Target, the MmcQ/YjbR family DNA-binding protein from Carnobacterium: MKPEYQWIEKLIATLPGAEIVYKDAWQAFTFLIGGKIFAILGTSTGENLLTIKGDPARNEELKELYSDIIPGYHVNKTHWISAKLASPEIPQALLENSLEAAYFLVLGKLPKKVRAQFETEKD

Starting nanobody, numbered sequentially along the chain: EVQLVESGGGLVQPGGSLTLSCAASGFSIKSFVLAWYRQAPGKKRELVAYITEDGVTGYMKSVKGRFTISRDNAKNSVYLQMNSLRAEDTAVYYCAAFDVRTIERYWGQGTLVTVSS

Predicted complex (target, then binder):
């Protein structure tokens, strides 16, 4: 991951239970909670796309406001957007908030048994 | 007017306990993820604990087992029970409410917790 984008790795590390898995076949970092992907950082083309799950209505607003936010790359285009990380137009705080929202959206849809492991962990 | 108001901060000795409270007004917390953040002097604000709309909790590693977040939707409030306090827990603690669909986030003004002998 390029040094200027390591803030993504650092942010994900603060999210309880979140995992980072590099997928060689995709040439991408995947970000997971409870085994489900909530965001993807693609590295394959020299253009770093951060693909993030989001609410459909908000996804439309973001794509309207930012030319560098596009429909999700190789994913469901209603529930996912892709942001060009080299864009000077996209505030990092917007992407940070979007990553946290994606984490909670996916967390909230996990099976109750999987979610309960975060409540009842006794160590 | 949307408002979150923290209370319960203060000076406490190591090993002691405090309960932080956060009362919301101008909106219902029912559909929000609620969280506590803290910011120590010279450091970035960090997520301490969260509780989802349906009661799922998560904690940063250094506080797990010592802190407990809870919510009371009827009182429009969120709480942080802090036990076995350590000097490194010294920080301003902020209550936050987060709508994961709209990405709206509301912040309280913060309450200071000082852990010192």
């Amino acid at each position: 991951m390029k040094p200027e984008y390591q803030w993504i790795e650092k942010l994900i590390a603060t999210l309880p239970g979140a995992e980072i898995v590099y997928k060689d076949a995709w040439q991408a970092f995947t970000f997971l909670i409870g085994g489900k992907i909530f965001a993807i950082l693609g590295t394959s083309t020299g253009e770093n796309l951060l693909t993030i799950k989001g609410d459909p209505a908000r996804n439309e607003e973001l794509k309207e406001l930012y030319s560098d936010i596009i429909p999700g790359y190789h994913v469901n285009k209603t529930h996912w957007i892709s942001a060009k990380l080299a864009s000077p137009e996209i505030p990092q705080a917007l992407l940070e908030n979007s990553l946290e929202a994606a984490y909670f959206l996916v967390l909230g849809k996990l099976p109750k048994k999987v979610r309960a492991q975060f409540e009842t962990e006794k160590d | 007017e949307v408002q979150l108001v923290e209370s319960g901060g203060g000076l406490v000795q190591p090993g002691g306990s405090l309960t932080l409270s956060c009362a919301a007004s101008g909106f219902s917390i029912k559909s929000f993820v609620l969280a506590w953040y803290r910011q120590a002097p010279g450091k970035k604000r960090e997520l301490v604990a969260y509780i989802t709309e349906d009661g799922v909790t998560g904690y940063m590693k250094s506080v797990k087992g010592r802190f407990t977040i809870s919510r009371d939707n009827a009182k429009n409030s969120v709480y942080l029970q802090m036990n076995s306090l350590r000097a490194e827990d010294t920080a301003v603690y902020y209550c936050a409410a987060f709508d994961v669909r709209t990405i709206e986030r509301y912040w309280g003004q913060g309450t200071l917790v000082t852990v010192s002998s």

All structures and binding outcomes described here were computed, and none was measured in an assay.

## Candidate 1

Arg101→Glu, in the binder's CDR3, was predicted to diminish binding sharply relative to the starting sequence. The arginine had rested against target Asp55, whereas the edited nanobody could not be placed reliably. Repulsion between two acidic side chains was a plausible cause, and the edit was dropped.

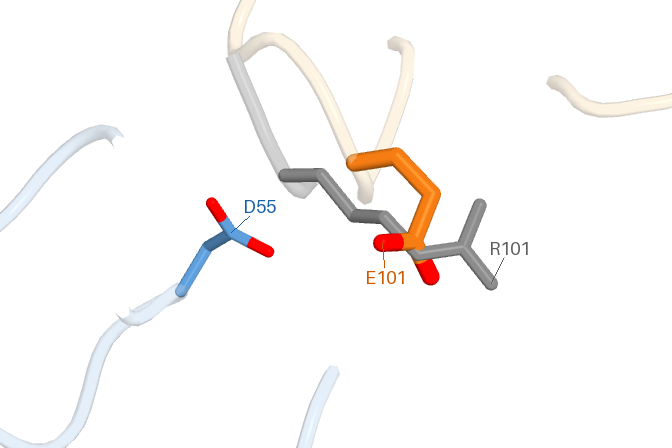
Arg101→Glu overlaid on the parent pose, with the old side chain gray, the new one orange and target Asp55 blue. These views use one predicted model apiece and draw its polar contacts as dashes; a bond that most other predictions lack is treated as absent in the text.

## Candidate 2

With Gly55→His + Arg101→Tyr, in CDR2 and CDR3, the modelled interface improved. Tyr101 kept the contact with target Asp55 and also reached Leu105, a suitable partner for an aromatic ring. Binder position 55 only grazed target Glu119, before and after. Elsewhere, binder Val56 gained target Leu107 and binder Lys64 lost target Glu121. Neither edit was tested alone, and both entered the parent sequence, the running best on which further edits were made.

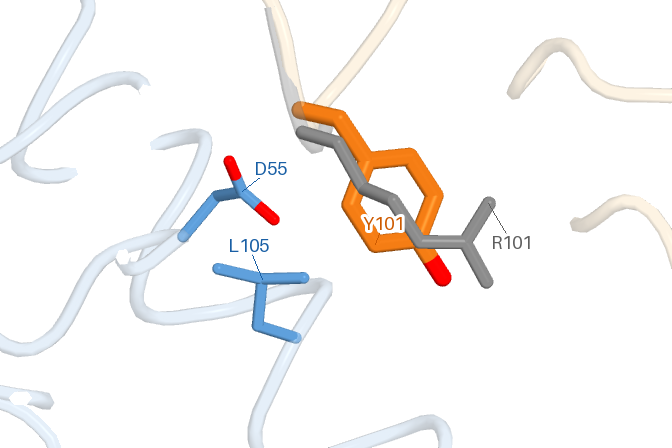
Arg101→Tyr beside target Asp55 and Leu105.

## Candidate 3

Phe98→Ser, in CDR3, came out far behind in the prediction and was discarded. The phenyl ring had covered Glu100, Ala101 and Phe104 on a target helix, and no dependable binding position emerged without it. A small polar serine probably could not fill that space.

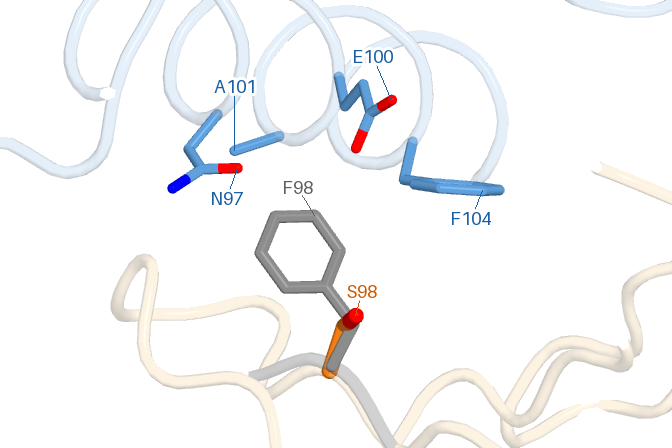
Phe98→Ser overlaid on the parent pose, with target Asn97, Glu100, Ala101 and Phe104.

## Candidate 4

Val33→Met + Tyr59→Trp, in CDR1 and CDR2, was expected to hurt binding badly. Val33 had lain against target Phe104, while Tyr59 only brushed target Pro16. Both replacements were bulkier, so crowding was possible, but the complex was too uncertain to interpret and neither edit could be blamed separately. The parent sequence stood.

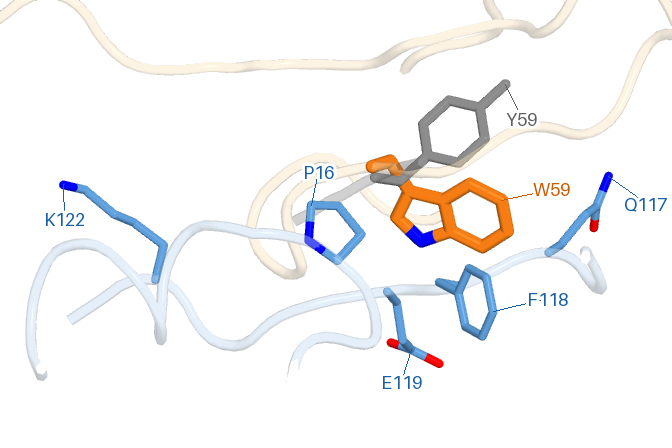
Tyr59→Trp with target Pro16, Gln117, Phe118, Glu119 and Lys122.

## Candidate 5

Val56→Ile, in CDR2, was predicted to boost binding and was carried forward. Both side chains touched target Leu107 and Arg115, so no new partner explained the gain. The extra carbon may have fitted more snugly against the leucine and the aliphatic stem of the arginine.

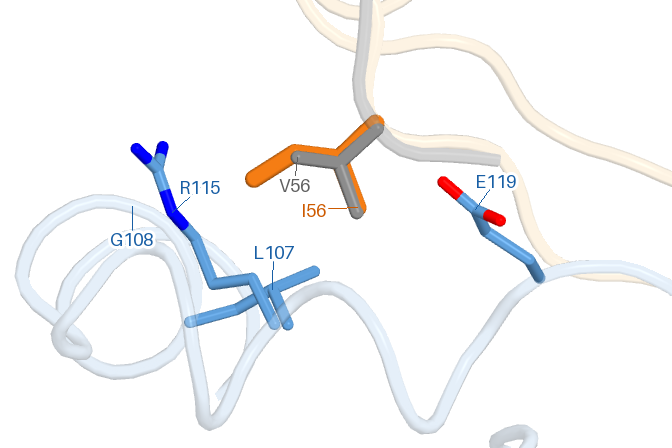
Val56→Ile among target Leu107, Gly108, Arg115 and Glu119.

## Candidate 6

The modelled interaction got weaker with Phe98→Leu, which was not kept. Leucine still met target Glu100, Ala101 and Phe104, and binder Tyr37 gained a hydrogen bond to Glu100. Hydrophobicity alone thus appeared insufficient, perhaps because a branched chain covered this helical surface less well than a flat ring.

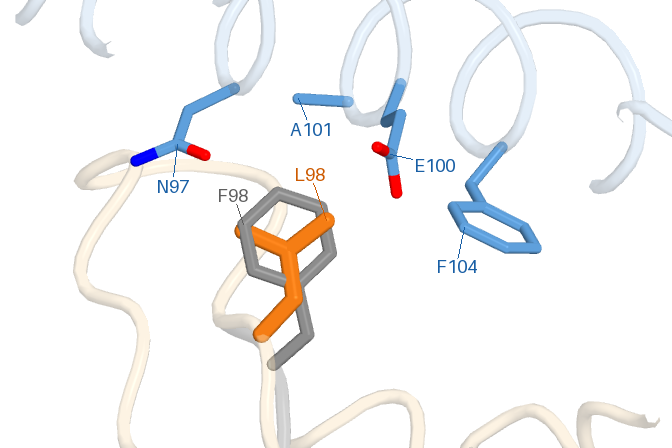
Phe98→Leu with target Asn97, Glu100, Ala101 and Phe104.

## Candidate 7

Tyr101→Ser came out behind the parent sequence in the prediction. Serine remained against target Asp55 but no longer reached Leu105, suggesting that the ring's nonpolar contact was useful. Tyrosine was retained.

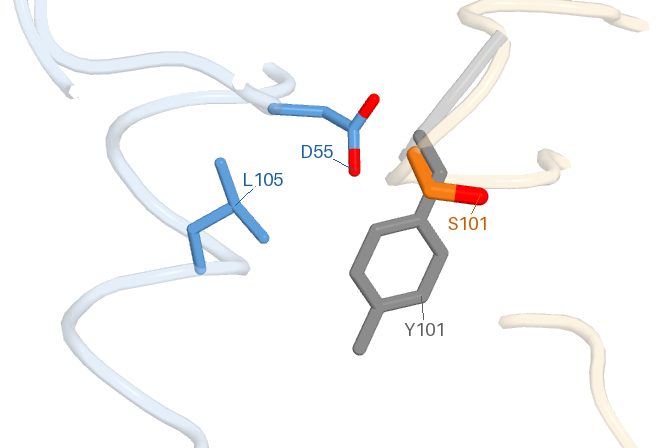
Tyr101→Ser near target Asp55 and Leu105.

## Candidate 8

Ile103→Thr, in CDR3, was expected to help binding and joined the parent sequence. Isoleucine had contacted target Arg58, Asn97 and Ala101. Threonine gave up Ala101, kept the other two and formed a hydrogen bond to Arg58. It may have suited these largely polar surroundings better, although the comparison did not separate the new bond from the change in shape.

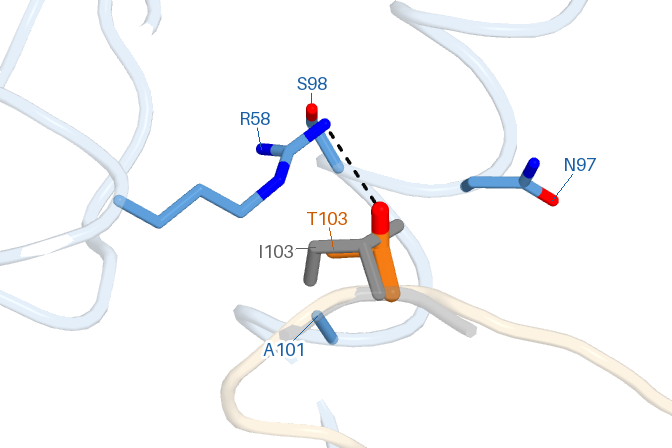
Ile103→Thr among target Arg58, Asn97, Ser98 and Ala101.

## Candidate 9

When Phe98→Ser was tried on the updated parent sequence, the modelled interface again deteriorated severely. Serine made no stable contact in place of those with target Glu100, Ala101 and Phe104, and binder Thr103 lost its packing against target Asn97. The intervening gains had not made the ring dispensable, so it stayed.

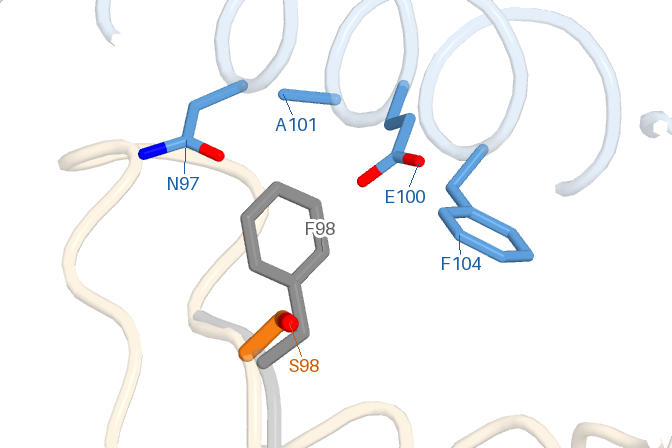
Phe98→Ser with target Asn97, Glu100, Ala101 and Phe104.

## Candidate 10

Phe98→His was predicted to diminish binding greatly and was rejected. Of the three target partners, histidine kept only Phe104, and the nanobody shifted. Binder Tyr37 gained a hydrogen bond to target Glu100, Lys44 a salt bridge to target Glu96, and Leu47 a contact with Phe104. In exchange, binder Tyr50 lost its hydrogen bond to target Tyr103, while Thr52 and Ile56 parted from target Phe104 and Leu107, respectively. A smaller, more polar ring seemed unable to hold the original arrangement.

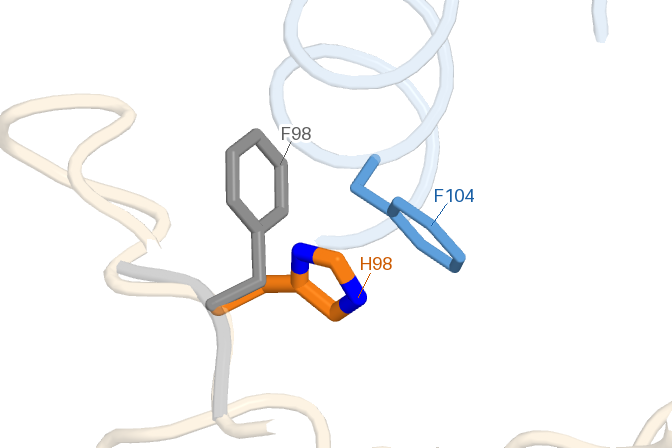
Phe98→His beside target Phe104, with the parent binder overlaid on the new pose.

## Candidate 11

With Val33→Tyr, in CDR1, the modelled interaction became much weaker, and valine was kept. Tyrosine preserved the contact with target Phe104 and added a hydrogen bond to its backbone, while binder Tyr37 bonded to target Glu100. However, binder Thr52, Ile56 and Phe98 lost their respective contacts with target Phe104, Leu107 and Glu100. The larger residue probably pried neighbouring packing apart at a cost that the hydrogen bonds could not repay.

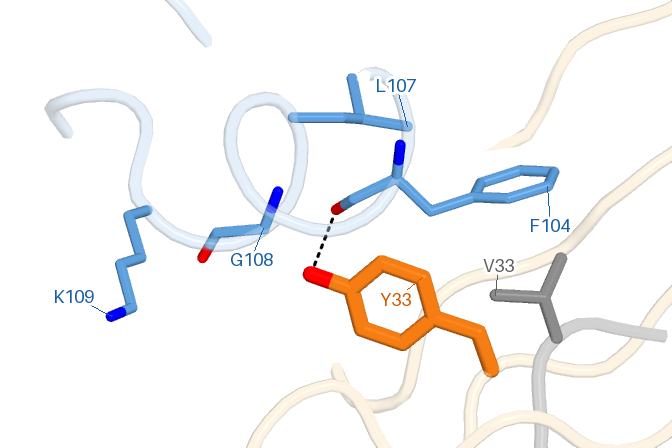
Val33→Tyr with target Phe104, Leu107, Gly108 and Lys109.

## Candidate 12

Thr103→Val left predicted binding essentially unchanged and was not adopted. Valine, similar in shape but lacking a hydroxyl, lost the hydrogen bond to target Arg58, kept the packing against Arg58 and Asn97, and added Ala101. The hydrogen bond therefore appeared replaceable, and was unlikely to be the whole reason for threonine's advantage over isoleucine.

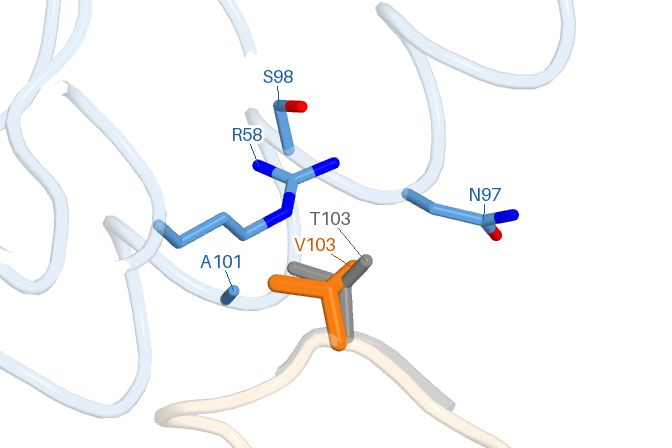
Thr103→Val among target Arg58, Asn97, Ser98 and Ala101.

## Candidate 13

Phe98→Leu + Val100→Ile, both in CDR3, fell far behind in the prediction and was set aside. Leu98 touched target Glu100 and Phe104 but lost Ala101, while Ile100 kept valine's contacts with target Ala101, Phe104 and Leu105. Leucine alone had been less damaging, though in an earlier parent sequence, so the larger loss could not be firmly assigned to Ile100.

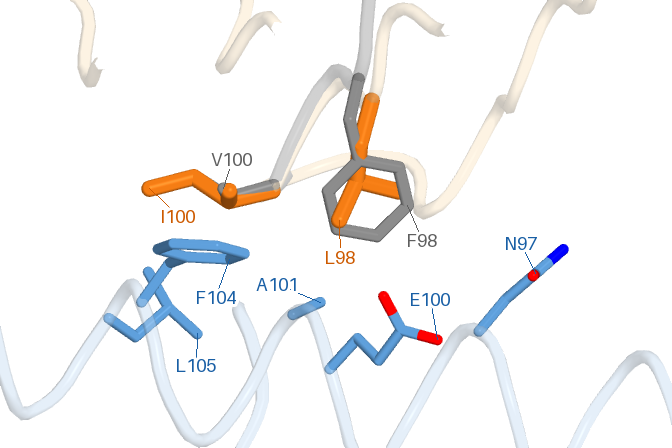
Phe98→Leu + Val100→Ile with target Asn97, Glu100, Ala101, Phe104 and Leu105.

## Candidate 14

Arg105→Tyr, in CDR3, was expected neither to help nor to hurt appreciably. Arginine had formed a hydrogen bond to target Asn97 and a salt bridge with Glu100. Tyrosine lay against both and hydrogen-bonded to Glu100, while the backbone of binder Thr103 gained a bond to Asn97. These contacts apparently offset the lost charge pairing, and the parent sequence stayed as it was.

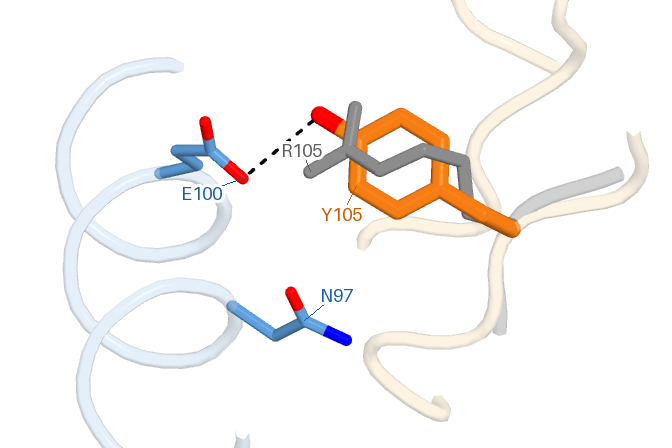
Arg105→Tyr beside target Asn97 and Glu100.

## Candidate 15

The modelled interface deteriorated with Ile56→Asn, so isoleucine remained in CDR2. Asparagine still touched target Arg115 and added a hydrogen bond to it, but lost Leu107. Nonpolar contact with the leucine seemed more valuable than another polar link to the arginine.

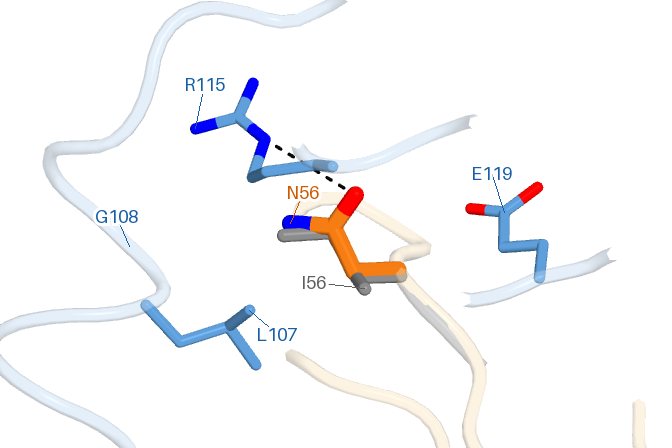
Ile56→Asn among target Leu107, Gly108, Arg115 and Glu119.

## Candidate 16

Thr103→Gln came out about level in the prediction, and threonine stayed. Glutamine exchanged the hydrogen bond to target Arg58 for one to Ser98, and contacted Arg58, Asn97, Ser98 and Ala101. Tolerance of this longer residue argued against a simple size limit, and the contacts left isoleucine's poorer result unexplained.

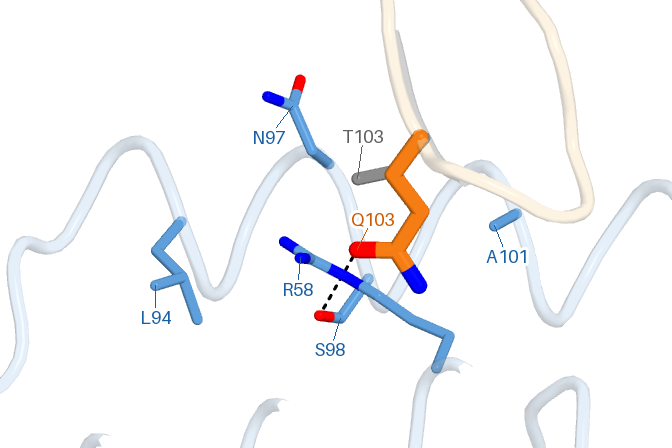
Thr103→Gln with target Arg58, Leu94, Asn97, Ser98 and Ala101.

## Final design and target preferences

The best design carried Gly55→His + Val56→Ile + Arg101→Tyr + Ile103→Thr. It came out far ahead of the starting nanobody in the prediction, with a confidently modelled interface.

Final sequence: EVQLVESGGGLVQPGGSLTLSCAASGFSIKSFVLAWYRQAPGKKRELVAYITEDHITGYMKSVKGRFTISRDNAKNSVYLQMNSLRAEDTAVYYCAAFDVYTTERYWGQGTLVTVSS

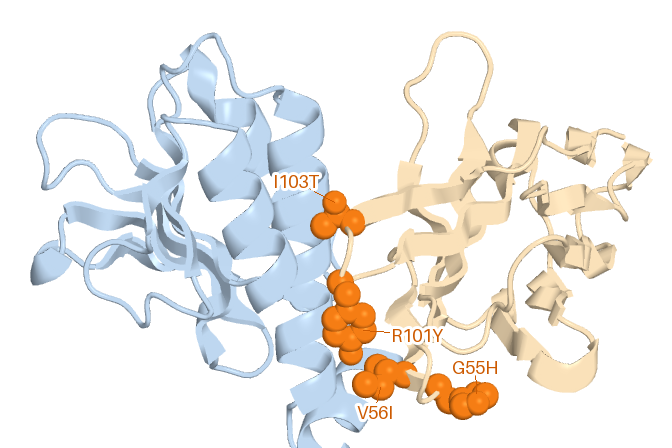
The final complex, with the target pale blue, the binder pale orange and side chains differing from the start as orange spheres.

The predictions favored close packing around target Phe104, supplied by binder Val33, Tyr50, Thr52, Phe98 and Val100. Phenylalanine at 98 outperformed leucine, histidine and serine, and compact valine at 33 outperformed tyrosine. Beside this core, they favored hydrophobic isoleucine at 56, against target Leu107 and Arg115, and tyrosine at 101, spanning target Asp55 and Leu105.

The polar edge was more permissive. Threonine, valine and glutamine served similarly at binder position 103, as did arginine and tyrosine at 105. Binder Tyr50 hydrogen-bonded to target Tyr103, Asp54 formed a salt bridge with target Arg115, and the Thr102 backbone bonded to target Arg58, but these positions were never varied. The contribution of binder His55 was not isolated.

The predictions disfavored replacing the phenyl ring at binder position 98, adding bulk at 33, placing an acid or a short polar residue at 101, and trading nonpolar packing at 56 for a hydrogen bond.